Mutating a minibinder against a glutamate--tRNA ligase family protein

The target is a glutamate--tRNA ligase family protein from Nitrobacteraceae, possibly a single domain of it. Its site spans helices, strands and loops, mixing nonpolar and charged residues.

Target: DGLFAAGVPYALRLDMAAAIALAGELSWQELGKGPDGETGTIAARPEAWGDVIIARKETPTSYHLSVVIDDALQGITEVVRGADLFWSTSVHRLLQHLLGLPAPVYRHHALLRDAEGRKLSKSTGSTGL

Starting binder, 63 residues with two helices joined by a loop: RRRRRRRRRAYRRFRRTLNRLDKLSLLFLDEDPDLSPEEKKEMIKEIIESIKKSFERYMERIQ

A model of the two together, with the target as the first chain:
């Protein structure tokens, strides 16, 4: 079962340092606001994410790769999502560049939180509520 | 006409994505300590299959 090494959760990871060296500096256009009010042209910070997971054995594709591919194939030009995903855009922008895919503009929106700081709503695709 | 143009664009994006995935795979860590060569190949096949499913879903929607 999950306690034994027989099913060790394996991952394919991106060599982030090599990817950054190849891609150079990247940015995205933000129509909403990040957690600290960031807006406009945002410098991507993919180095903060390390060697991100591209795919897992038990989950065929990672969130990062899947969302980038799906948005591009569907011709999405503006992504609307919660601000909890704001900095993950750094990884998505890098993948878009490396795959030769167009970069959408992004619109991140604030999330509601309770008194303990927990989110009261979750992002569901590109629709804000 | 418009439908044919949309389908051609989607197909070109799909082909480009697969071609660039080969290049992206050169940046995958060969030294992921727990993956055998066969497991790596299978995971890459699953990425390709996921992309094919996304393409097929989109093509069905614009049919």

All structures and binding effects here are predictions, and experiments might show otherwise. Each trial mutates the baseline, meaning the best binder so far, and only improvements carry forward.

1. Would swapping the baseline for the M43E variant improve predicted binding? No, it's a lateral change. In binder helix 2, methionine lies against target A11, L12, A55 and R56, whereas glutamate only grazes target K57. Binder D30 and I44 pick up contact with target L12, which may compensate.

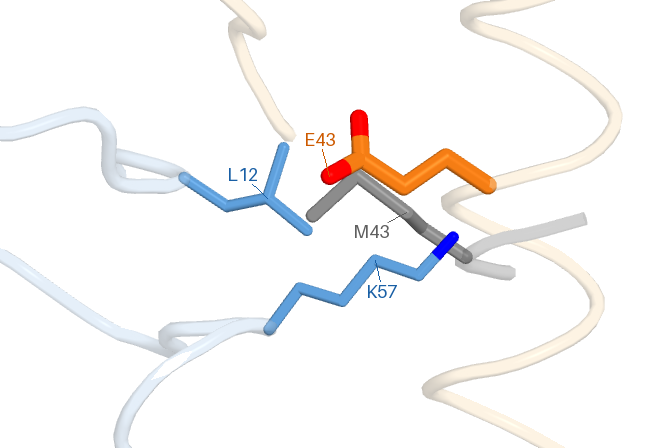
M43E near target L12 and K57, with the old binder overlaid on the new pose (old side chain gray, new orange, target residues blue). Here and below, any dashes link polar atoms that lie close in one sampled model; the description keeps to bonds found in a majority of the models.

2. Does L29M improve modelled binding, or is it a liability? Neither; it's neutral. This binder loop residue stops packing against target R13 but keeps their backbone-to-backbone hydrogen bond and still meets target D15 and D51. A backbone bond needs no particular side chain, which may explain the tolerance.

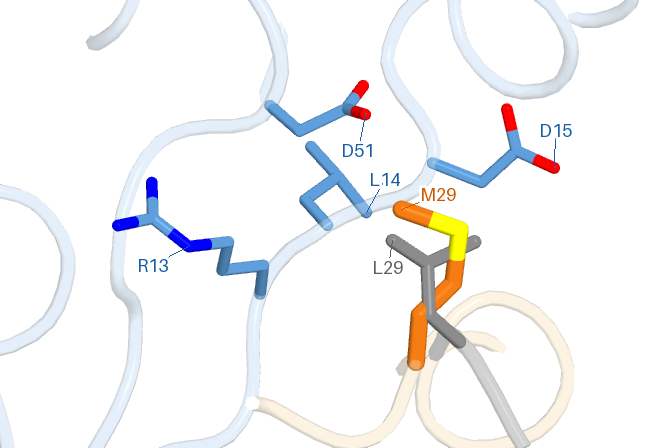
L29M with target R13, L14, D15 and D51.

3. Is F28A+D32G+S54N predicted to be beneficial, detrimental or neutral? Detrimental. In the binder loop, A28 keeps target L12 but loses the phenyl ring's contact with target I54, while position 32 trades a faint touch on target A11 for P9. In helix 2, N54 loses serine's hydrogen bond to target D70. Either loss could matter, but no mutation is isolated.

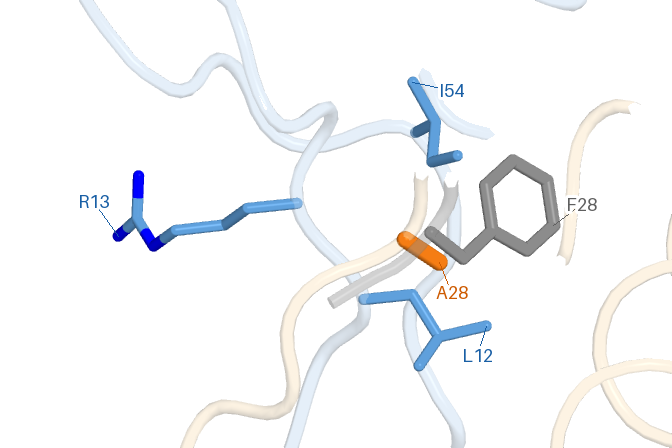
F28A with target L12, R13 and I54.

4. Does R20V favour predicted binding or disfavour it? It disfavours it. In binder helix 1, valine keeps contact with target L99 but loses arginine's hydrogen bond to the target L98 backbone. Valine is also short and branches near the backbone, so poor reach or a less stable helix may be the cost.

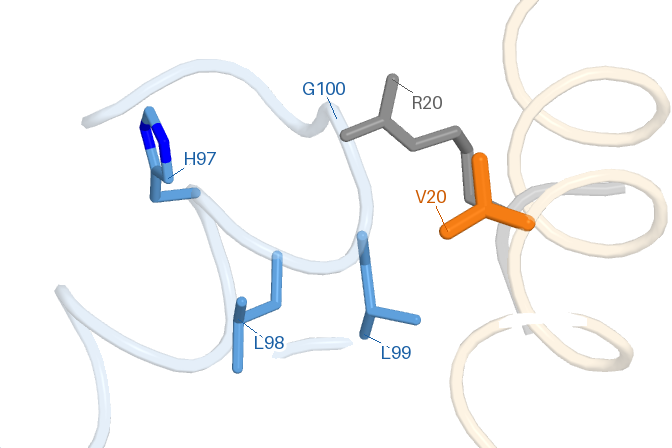
R20V with target H97, L98, L99 and G100.

5. Does the I44S variant show enhanced computed affinity over the baseline? No, diminished. This helix 2 isoleucine only brushes target L12, and serine makes no lasting target contact. That explains little; a small polar residue may weaken the binder's own hydrophobic packing.

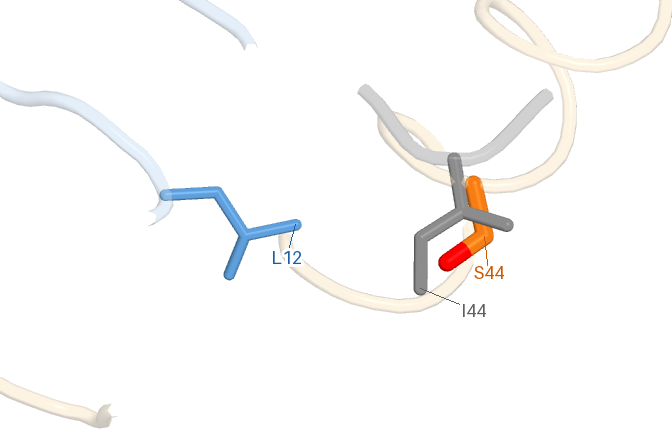
I44S with target L12.

6. Would replacing the baseline with the R20M variant improve expected binding? No, it's a sideways move. Like valine, methionine keeps target L99 and loses the hydrogen bond to target L98. The bond therefore seems dispensable, provided binder position 20 has a long, helix-friendly side chain.

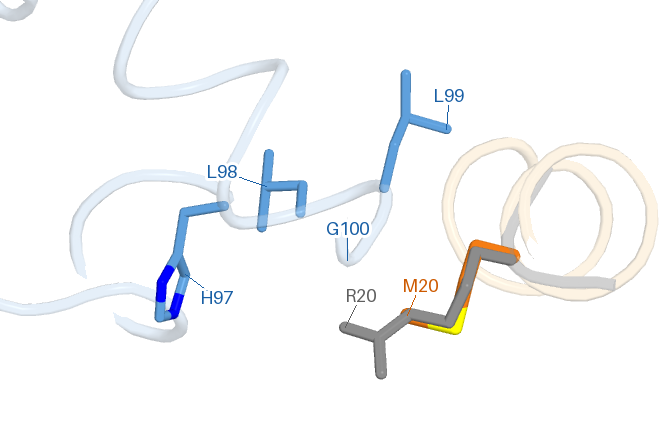
R20M with target H97, L98, L99 and G100.

7. Does Y58K improve predicted binding, or is it a liability? Neither; it's neutral. In helix 2, tyrosine rests against target L73 and Q74. Lysine keeps the former and forms a salt bridge with target D70, a charge pairing that may offset losing the ring.

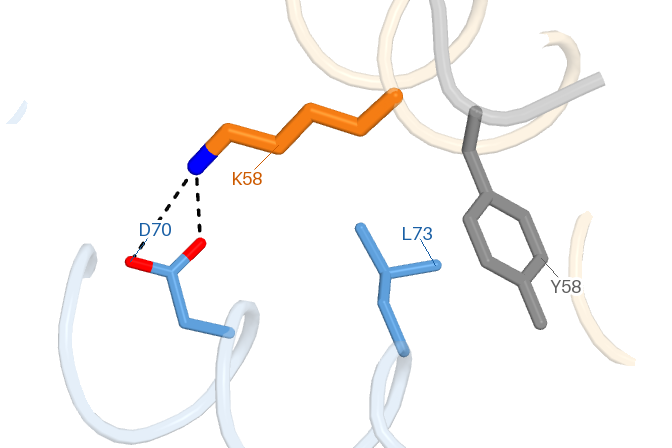
Y58K with target D70 and L73, the old binder overlaid on the new pose.

8. Which describes the computed effect of L24M: beneficial, detrimental or neutral? Beneficial, and it enters the baseline. This helix 1 position stays against target L98 and L99 while exchanging target L14 for L95. Binder R16 also gains a hydrogen bond to the target G100 backbone, and binder T17 meets target I69. Flexible methionine may settle among the leucines and seat the helix better.

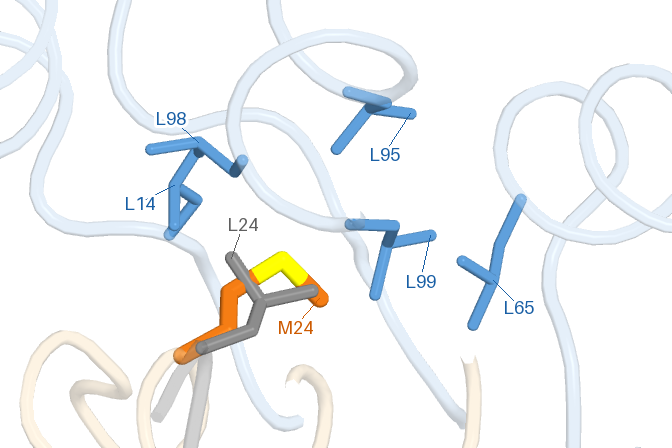
L24M with target L14, L65, L95, L98 and L99.

9. Does I51H favour modelled binding or disfavour it? It strongly disfavours it. In helix 2, histidine retains isoleucine's contact with target I69, reaches target D70 and hydrogen-bonds to target S66. However, binder R16 loses target G100, and binder T17 moves from target I69 to L99. The polar ring may fit only at the expense of helix 1.

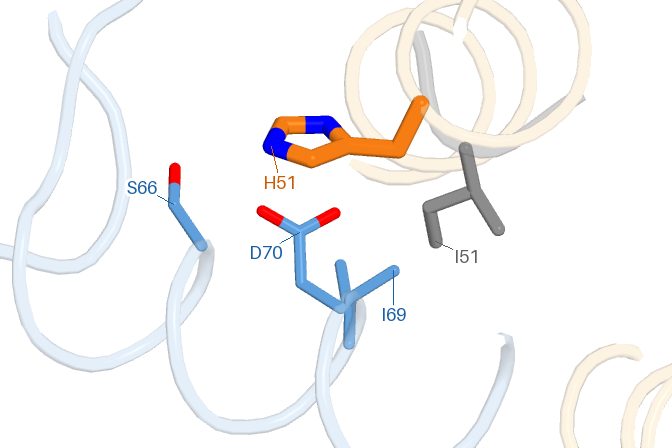
I51H with target S66, I69 and D70, the old binder overlaid on the new pose.

10. Does the Y58R variant show enhanced predicted affinity? No, diminished. Arginine keeps target L73 and loses target Q74, without the salt bridge lysine makes on the earlier baseline. Binder R13 and R16 also lose hydrogen bonds to the target backbone at A72 and G100. Positive charge alone seems not to replace the ring.

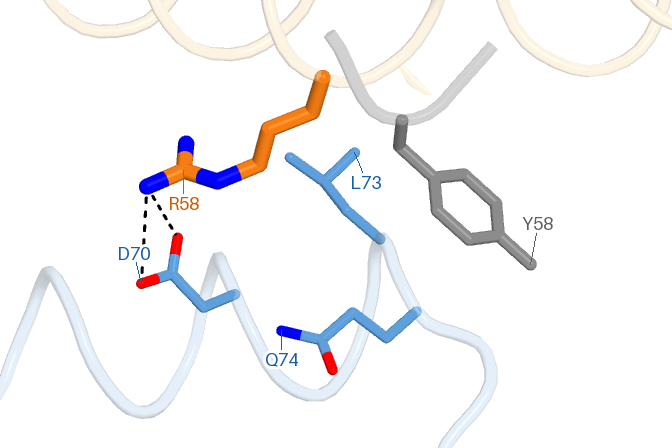
Y58R with target D70, L73 and Q74.

11. Would swapping the baseline for the F14I variant improve computed binding? No, it's a lateral change. Both side chains at this helix 1 position merely skim target L73, suggesting that the interface has little need for an aromatic ring here.

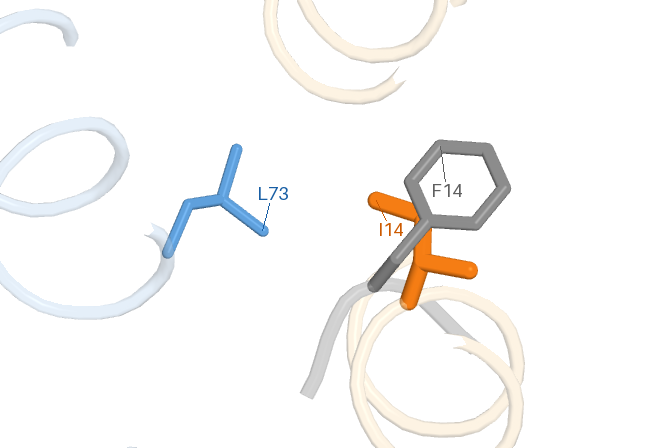
F14I with target L73.

12. Does R16W+L35M+F55M improve expected binding, or is it a liability? It's a liability. In helix 1, tryptophan stays against target G100 but loses arginine's hydrogen bond there. Binder loop position 35 still grazes target L12, and helix 2 position 55 still meets target L73. Binder R13 loses its bond to target A72, and binder T17 leaves target I69. A looser helix 1 is plausible, though no single mutation can be blamed.

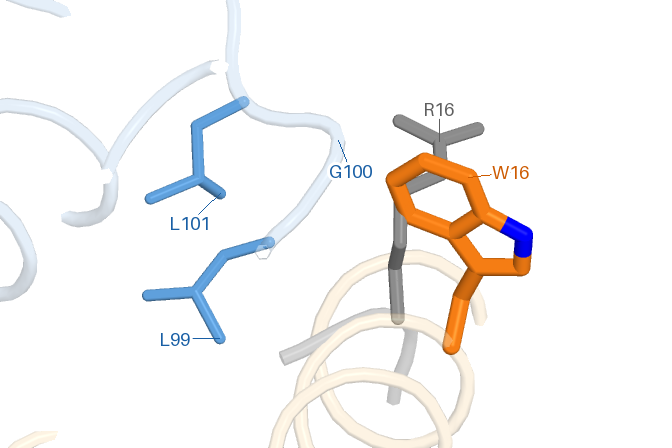
R16W with target L99, G100 and L101.

13. Is F55Y beneficial, detrimental or neutral in the predictions? Beneficial, so it joins the baseline. Tyrosine adds a hydroxyl to this helix 2 ring and touches target L73 more lightly, which doesn't explain the gain. The effect may be indirect, since binder R9 now contacts target G75 and binder R13 settles against target A72.

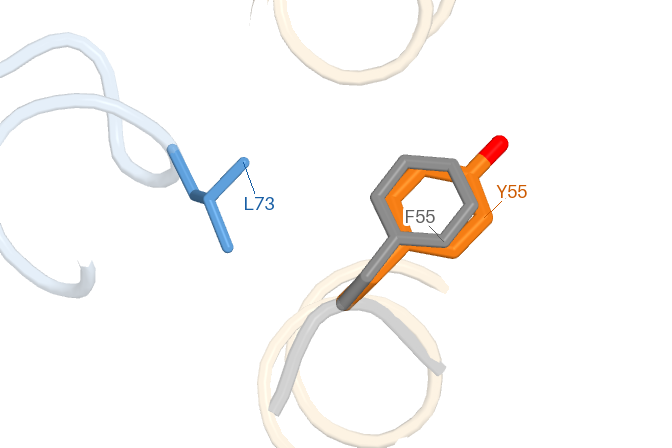
F55Y with target L73.

14. Does I51H favour or disfavour predicted binding on this updated baseline? Again, it strongly disfavours it. Histidine keeps target I69 and hydrogen-bonds to target S66 and D70, but the binder shifts, and its R9, R16 and T17 lose packing against target G75, G100 and I69, respectively. New hydrogen bonds apparently cannot pay for a disturbed fit.

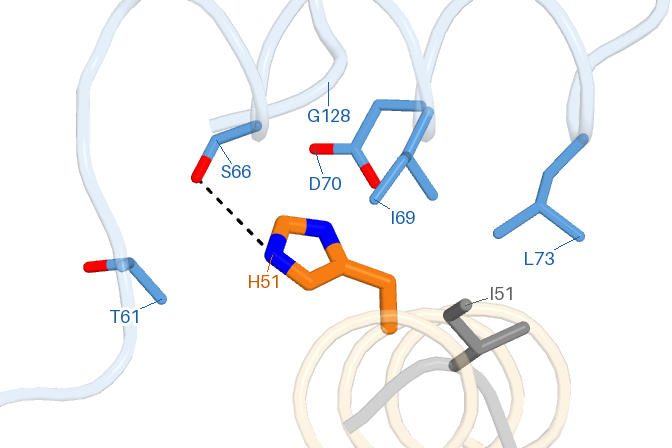
I51H near target S66, I69, D70 and L73, the old binder overlaid on the new pose.

15. Does the R13I+T17M+K23Q variant show enhanced modelled affinity? Yes, enhanced, and all three helix 1 mutations carry forward. Binder I13 gives up arginine's hydrogen bond to target A72, keeps packing against target A72 and P102, and adds target L73. Binder M17 extends beyond target I69 to L73 and L101, while position 23 stays off the interface. Binder R9 now hydrogen-bonds to the target backbone at A72 and L73. Broader nonpolar coverage probably helps, but the credit belongs to the set.

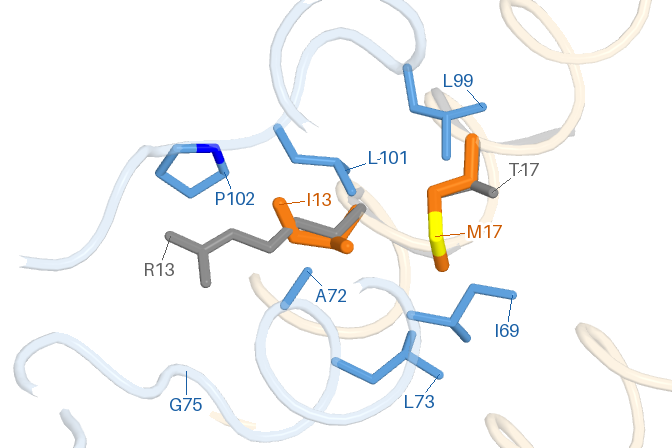
R13I+T17M near target I69, A72, L73, L101 and P102.

16. Would exchanging the baseline for the R16L variant improve predicted binding? No, it's a lateral change. Leucine's side chain cannot make arginine's hydrogen bond to target G100, and it only brushes target L99, G100 and L101. That bond appears optional on this baseline.

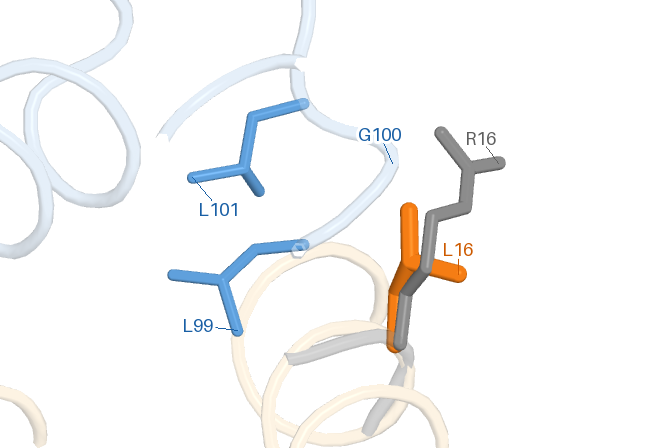
R16L with target L99, G100 and L101.

17. Does R7E improve computed binding, or is it a liability? Neither; it's neutral. This position early in helix 1 has no persistent target contact with either residue, which probably explains why reversing its charge matters little.

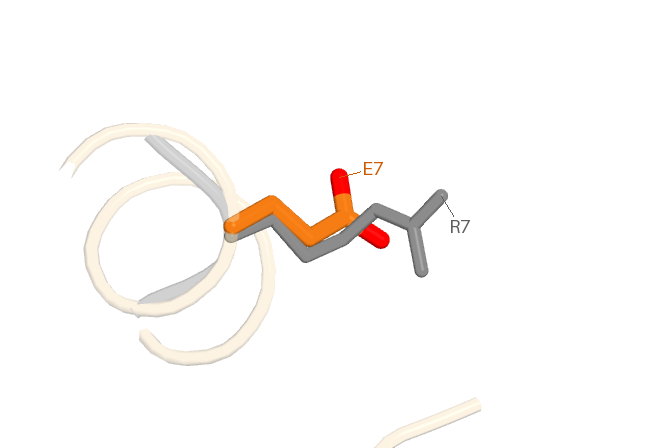
R7E, with no target residue close enough to draw.

18. Is M24I+L35P+R57N expected to be beneficial, detrimental or neutral? Neutral. Binder I24 meets target L98 and L99 as methionine does. In the binder loop, P35 loses target Y10, and in helix 2, N57 loses a faint touch on target D70. The preserved hydrophobic contact may suffice, although opposing effects could also cancel.

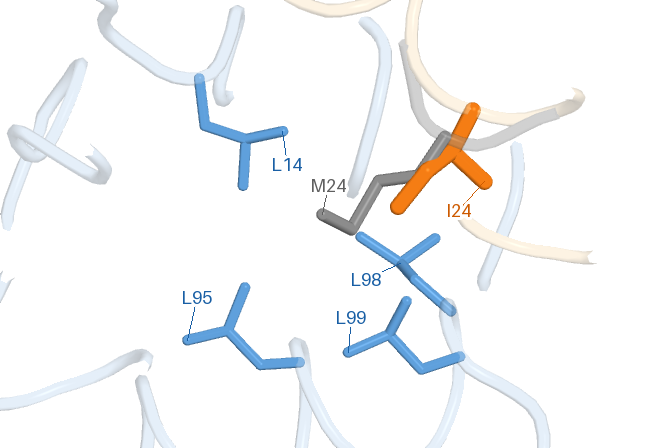
M24I with target L14, L95, L98 and L99.

The best design overall carries R13I+T17M+K23Q+L24M+F55Y. It is predicted to bind far better than the start, and its modelled interface is confident.

Final binder: RRRRRRRRRAYRIFRRMLNRLDQMSLLFLDEDPDLSPEEKKEMIKEIIESIKKSYERYMERIQ

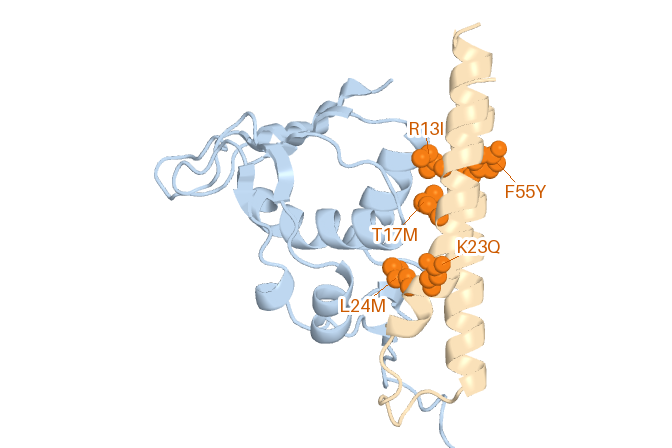
The final complex, with the target pale blue, the binder pale orange and side chains that differ from the start as orange spheres.

The predictions favour a nonpolar face on binder helix 1: I13 and M17 over the target patch of I69, A72, L73, L101 and P102, and M24 against target L98 and L99. Binder position 20 suits a long side chain, arginine or methionine. Binder R9 and R16 bond to the target backbone, though leucine is tolerated at 16.

Around the loop, the favoured design pairs the backbones of binder L27 and L29 with target D15 and R13, and lays binder F28 against target L12, L14 and I54. On helix 2, the predictions favour hydrophobic I44 and I51, tyrosine at 55, and tyrosine or a salt-bridging lysine at 58, with binder S54 retained opposite target D70. They argue against valine at 20, serine at 44, arginine at 58, the combinations F28A+D32G+S54N and R16W+L35M+F55M, and above all histidine at 51.